Substitutions in a minibinder against a bacterial four helix bundle protein

The target is a bacterial four helix bundle protein: MMDQAPGISRTLSRQLLRSGTSIGANVEEGQASQSRADFVAKYSIACKEARETHYWLRLLSASEIVPTEKLKDLLDEADQLVAILISIVKKCRANNRKGDTKLEA

The starting binder is: MSEEERKVEEQLEKTIKEAKKLKKAQIKFLKDVDDDELFDEVKEQEKIYYRNLEIYVLYVNAVS

All structures here are computed, and each effect comes from comparing modelled complexes rather than from measurement.

The first variant changes binder leucine 12 to phenylalanine, lysine 23 to glycine and valine 57 to threonine. It is predicted to bind far more weakly than the starting design, which remains the reference. In that design, Leu12 rests against target Lys70, Leu71 and Leu74, Lys23 forms a salt bridge with target Glu77, and Val57 meets target Ser13 and Leu16. The variant cannot be placed reliably, so its contacts are unknown. Crowding by the ring, a lost salt bridge or a helix loosened by glycine could each contribute.

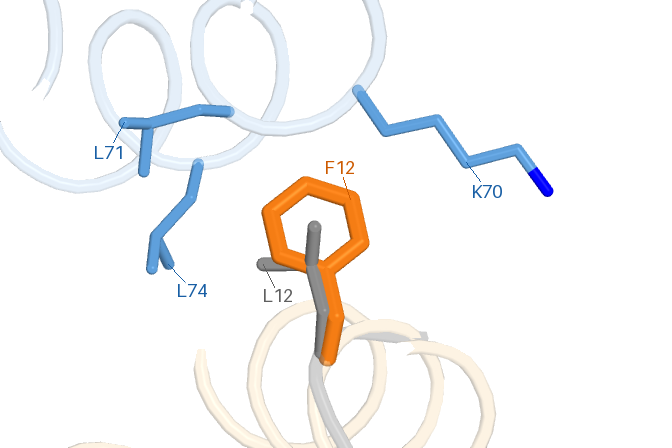
Leucine 12 to phenylalanine is overlaid on the reference pose near target Lys70, Leu71 and Leu74, with the old side chain gray, the new one orange and target residues blue. Only one of the repeated predictions is pictured each time, with dashes for its possible hydrogen bonds; the description keeps to bonds found in a majority of the models.

Changing leucine 22 to methionine, valine 60 to phenylalanine and serine 64 to lysine leaves predicted binding about the same. Binder Met22 keeps target Leu81 and adds Tyr43, while binder Phe60 keeps target Val66 and adds Leu60. Position 64 only grazes the target in either form. Both hydrophobic sites appear to accept alternative side chains, but the added contacts bring no net benefit, and the substitutions are set aside.

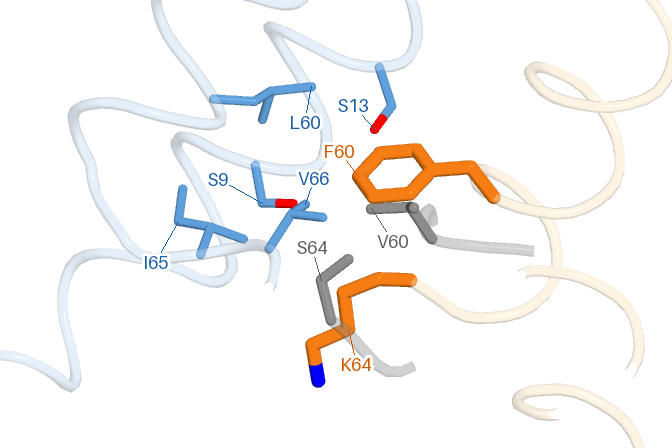
Valine 60 to phenylalanine and serine 64 to lysine are shown with target Ser9, Ser13, Leu60, Ile65 and Val66.

With lysine 31 to tryptophan and tyrosine 50 to tryptophan, there is no clear predicted gain or loss. Binder residue 31 hardly reaches target Lys91 before or after. At position 50, the larger ring keeps target Ile23 and exchanges Gly20 for Val27 and Ala50. The extra aromatic surface seems to rearrange the packing without improving it, and the reference stands.

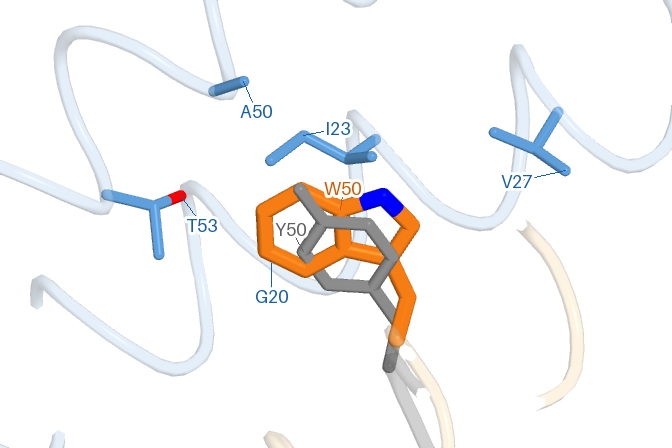
Tyrosine 50 to tryptophan appears among target Gly20, Ile23, Val27, Ala50 and Thr53.

A variant carrying lysine 23 to arginine and glutamine 26 to methionine is predicted to bind about as tightly as the reference and is not adopted. Binder Arg23 preserves the salt bridge to target Glu77 but gives up the hydrogen bond to Gln80 and the contact with Leu81. Binder Met26 retains target Ile84 and Ile88 and also reaches Leu85. The two effects may cancel, or both may be small.

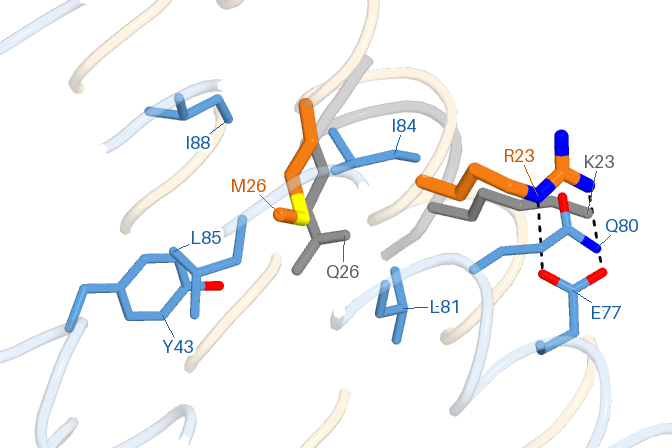
Lysine 23 to arginine and glutamine 26 to methionine are drawn with target Glu77, Gln80, Leu81, Ile84, Leu85 and Ile88.

Substituting lysine 20 to isoleucine and lysine 47 to serine produces a large predicted loss. In the reference, binder Lys20 lies against target Glu77, and binder Lys47 pairs with target Glu28. No dependable arrangement emerges for the variant. Removing positive charge beside acidic residues is a plausible cause, although neither substitution is tested alone.

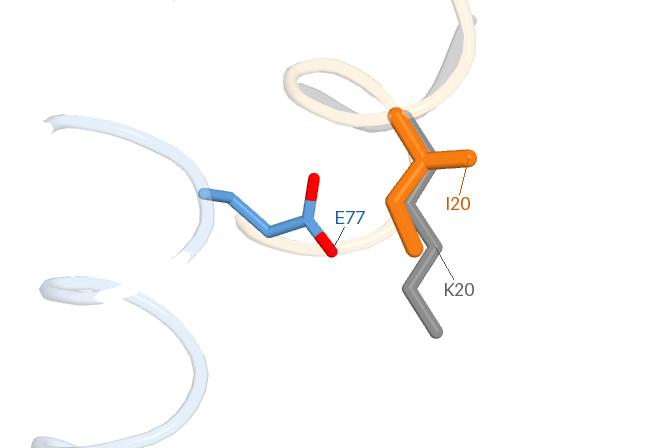
Lysine 20 to isoleucine is overlaid on the reference pose beside target Glu77.

Phenylalanine 29 to tyrosine, together with glutamate 54 to glutamine, has little effect on predicted binding. The binder's ring at 29 stays on target Ile88 but leaves target Phe39. Binder Gln54 loses the contact that glutamate made with target Leu17 and only skims Gly20, Thr21 and Gly24. Neither lost contact seems essential, and the reference is unchanged.

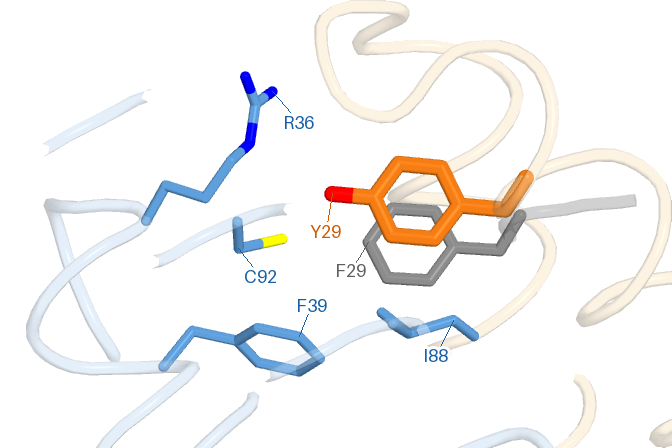
Phenylalanine 29 to tyrosine is shown with target Arg36, Phe39, Ile88 and Cys92.

The pairing of leucine 30 to phenylalanine with leucine 53 to valine is predicted to be roughly neutral and is not kept. Binder Phe30 reproduces the leucine's contacts with target Ser87, Ile88 and Lys91, including a backbone hydrogen bond to Lys91 that needs no particular side chain. The smaller binder Val53 touches target Leu16 instead of Leu57. Both sites appear to tolerate a change in hydrophobic size.

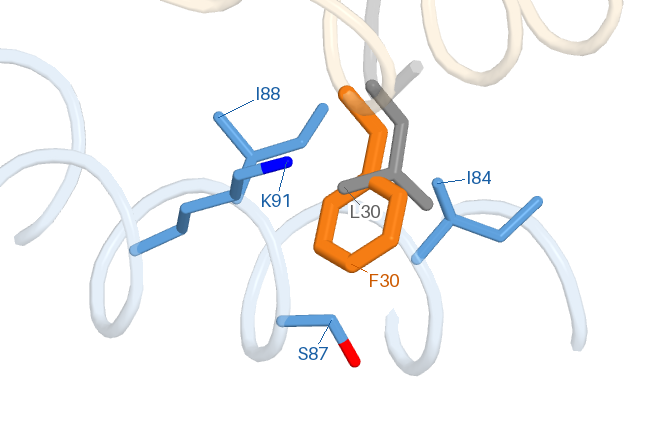
Leucine 30 to phenylalanine appears beside target Ile84, Ser87, Ile88 and Lys91.

Changing lysine 43 to alanine and tyrosine 56 to phenylalanine is predicted to stabilize the complex, and this variant becomes the reference. Binder Lys43 lay against target Val27 and Gln31 and hydrogen bonded to the Gln31 backbone, whereas alanine only brushes Val27. Binder Phe56 keeps target Leu71 and adds Leu74. Dropping a hydroxyl among leucines may lower the cost of burial, and alanine favors a helix, but their contributions cannot be separated. The Leu74 contact is unlikely to be the whole explanation, since Tyr56 also made it in the neutral tryptophan variant.

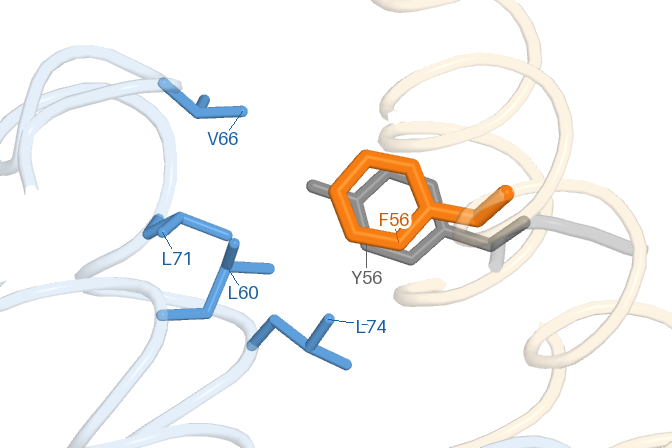
Tyrosine 56 to phenylalanine is drawn with target Leu60, Val66, Leu71 and Leu74.

On this background, glutamate 9 to aspartate and glutamine 26 to methionine give a predicted gain, and both are carried forward. The shorter binder Asp9 keeps the salt bridge to target Lys70 and now also nestles against it. Binder Met26 again adds target Leu85 to Ile84 and Ile88, a nonpolar patch that should suit methionine better than an amide. Because Met26 brought no gain alongside Arg23, either arginine masked its benefit or the improvement depends on Asp9 or the new background.

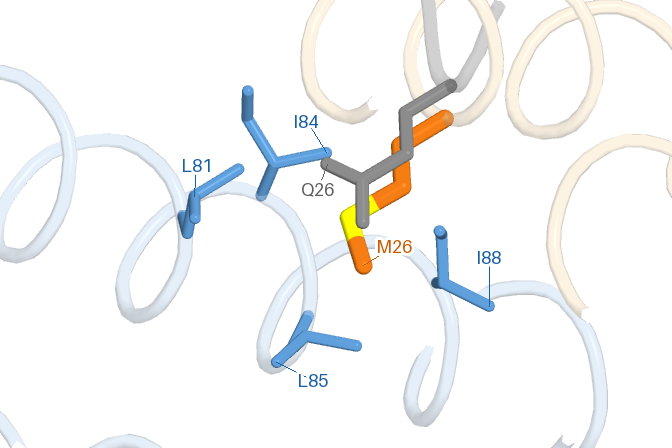
Glutamine 26 to methionine is shown with target Leu81, Ile84, Leu85 and Ile88.

Combining aspartate 40 to tyrosine, tyrosine 50 to phenylalanine and phenylalanine 56 to glycine is predicted to destabilize the complex greatly. In the reference, binder Asp40 scarcely meets the target, Tyr50 now lies on target Leu16 and Thr53, and Phe56 covers target Leu71 and Leu74. The variant has no trustworthy bound model. Glycine is a reasonable suspect, as it removes the ring and weakens the helix, but the other substitutions may share the blame.

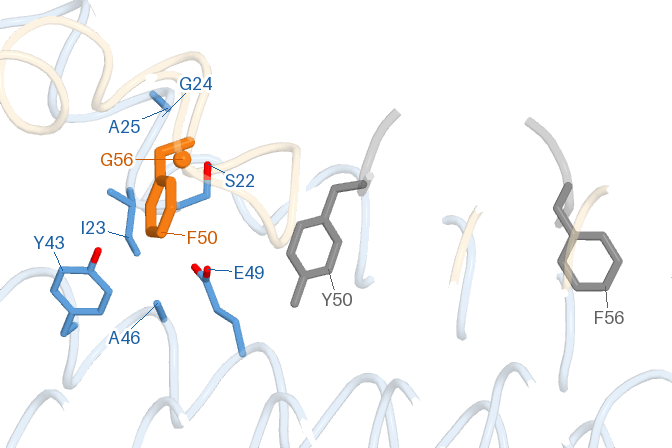
Tyrosine 50 to phenylalanine and phenylalanine 56 to glycine are overlaid on the reference pose, with target Ile23, Tyr43, Ala46 and Glu49 among the residues drawn.

With isoleucine 16 to threonine and glutamate 46 to alanine, the design is predicted to bind more weakly. Binder Thr16 keeps target Asp73 but loses Leu74. Binder Ala46 touches target Val27 and removes a charge close to target Glu49, yet forfeits hydrogen bonds to the backbone of target Ile23 and Gly24. The lost packing and bonds may outweigh any relief from repulsion.

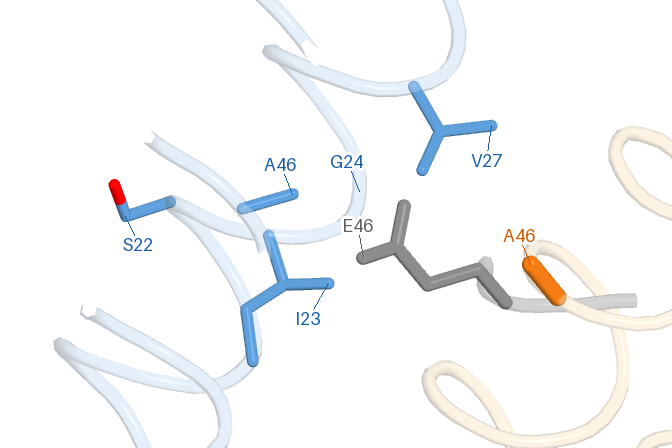
Glutamate 46 to alanine appears with target Ser22, Ile23, Gly24, Val27 and Ala46.

Leucine 12 to methionine and leucine 22 to lysine together cause a large predicted loss. Binder Leu12 had contacted target Lys70, Leu71 and Leu74, and binder Leu22 had covered target Leu81. The new placement is too uncertain to interpret. Position 22 accepted methionine earlier, so a charge facing Leu81 may be the difficulty, though a change of shape at 12 could also matter.

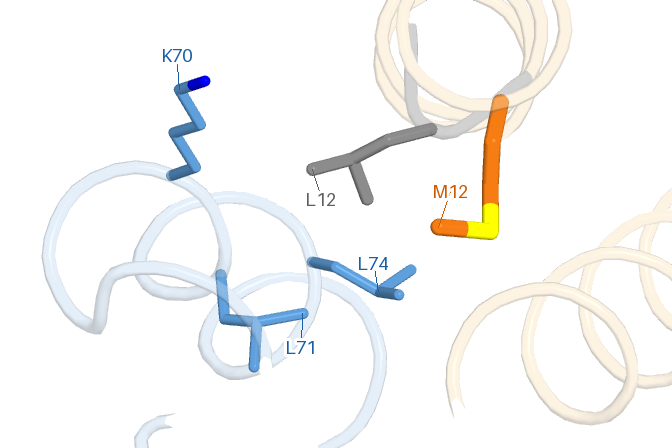
Leucine 12 to methionine is overlaid on the reference pose near target Lys70, Leu71 and Leu74.

A variant with lysine 31 to alanine, lysine 47 to glutamine and valine 57 to alanine is predicted to bind more tightly and becomes the reference. Binder residue 31 remains peripheral, and Gln47 gives up the salt bridge to target Glu28, which therefore looks dispensable. Binder residue 57 leaves target Ser9, Leu12, Ser13 and Leu16 for Trp56. Binder Phe56 gains target Trp56 and Leu60, and binder Leu53 gains target Thr53. The smaller Ala57 may let the binder's second helix settle differently, although no variant isolates it.

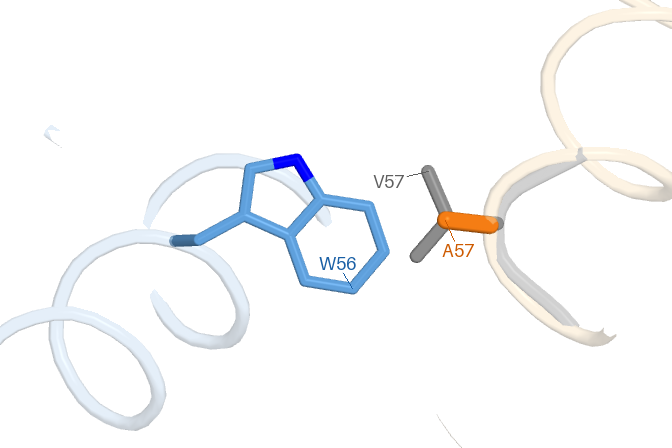
Valine 57 to alanine is shown beside target Trp56, with the earlier binder overlaid on the new pose.

Changing lysine 23 to leucine and tyrosine 49 to leucine is predicted to destabilize the complex severely. Binder Leu23 still lies against target Gln80, Leu81 and Ile84 but cannot form the salt bridge to Glu77 or the hydrogen bond to Gln80. Binder Leu49 hardly reaches target Leu81, which the tyrosine covered. The earlier glycine and arginine variants are consistent with a need for positive charge at 23, though lost packing at 49 may contribute here.

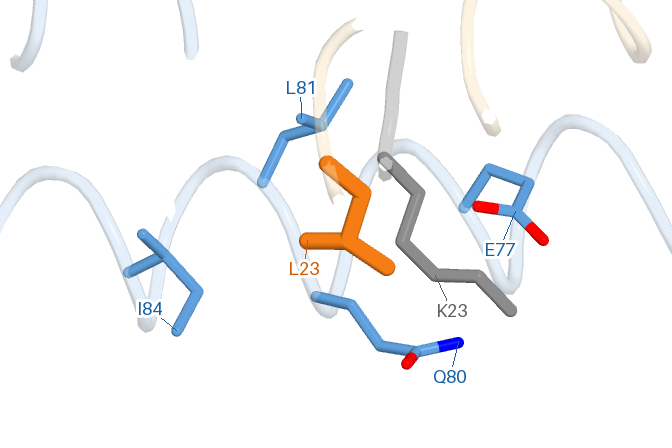
Lysine 23 to leucine is drawn with target Glu77, Gln80, Leu81 and Ile84.

Lysine 20 to arginine with glutamate 46 to glycine yields a predicted loss. Binder Arg20 keeps its contact with target Glu77 and adds salt bridges to both Asp73 and Glu77. Binder Gly46 makes no lasting contact, where glutamate sat near the like charge of target Glu49. These apparently favorable changes do not explain the result. Glycine may instead weaken the binder's second helix.

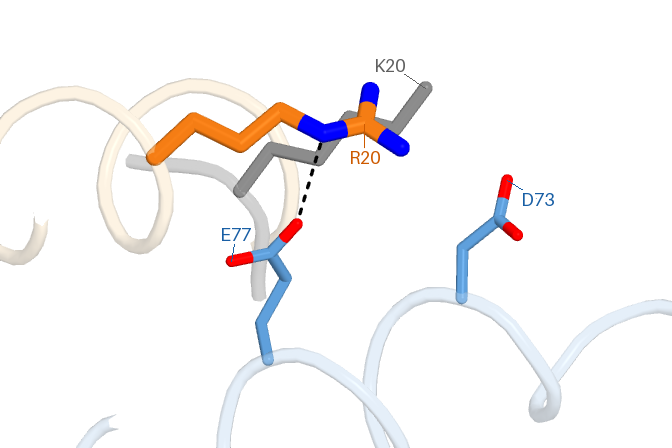
Lysine 20 to arginine appears beside target Asp73 and Glu77.

Given leucine 12 to asparagine and phenylalanine 39 to methionine, the design is predicted to bind far more weakly. Binder Asn12 trades packing against target Lys70 and Leu74 for a hydrogen bond to the Lys70 backbone. Binder Met39 keeps target Phe39 but loses Lys42 and Tyr43. Nonpolar contact shrinks at both ends of the interface, and the new bond probably cannot compensate.

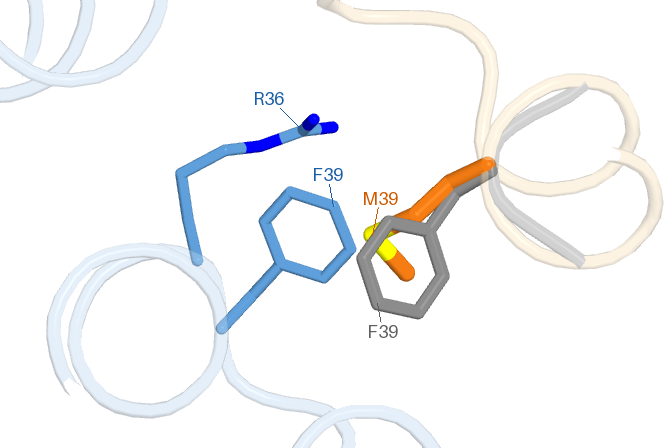
Phenylalanine 39 to methionine is shown with target Arg36 and Phe39, with the earlier binder overlaid on the new pose.

The best design carries Asp9, Met26, Ala31, Ala43, Gln47, Phe56 and Ala57, and is predicted to bind far more tightly than the start. Its sequence is: MSEEERKVDEQLEKTIKEAKKLKKAMIKFLADVDDDELFDEVAEQEQIYYRNLEIFALYVNAVS

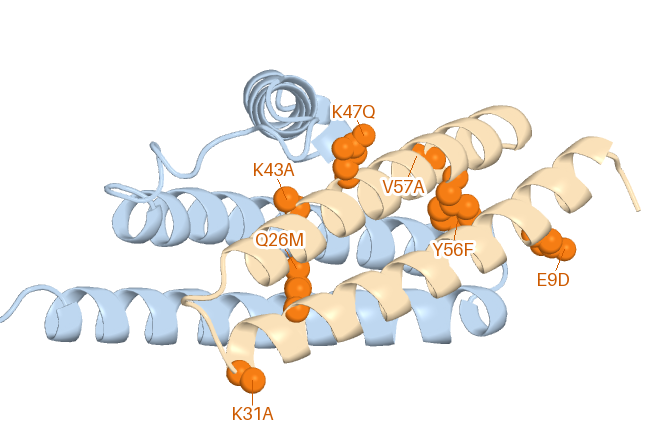
The whole final complex has the target in pale blue and the binder in pale orange, with side chains that differ from the start as orange spheres.

The predictions favor a binder whose first helix lays nonpolar side chains at 12, 16, 22, 26 and 30 along target Leu74, Leu81, Ile84, Leu85 and Ile88. Complementary charges border this strip, with an acid at binder 9 for target Lys70 and a base at binder 23 for target Glu77. On the second helix, they favor aromatic rings at 39, against target Phe39 and Tyr43, at 49, against target Leu81, and at 56, against target Trp56, Leu60 and Leu71, with a small alanine at 57.

Extra bulk at binder 30, 31, 50 or 60 shows no predicted advantage. The changes to avoid are glycine within the helices, replacement of Leu12, polar side chains at 16 or 22, and loss of positive charge at 20 or 23. Each of these preferences is an inference from substitutions made in combination.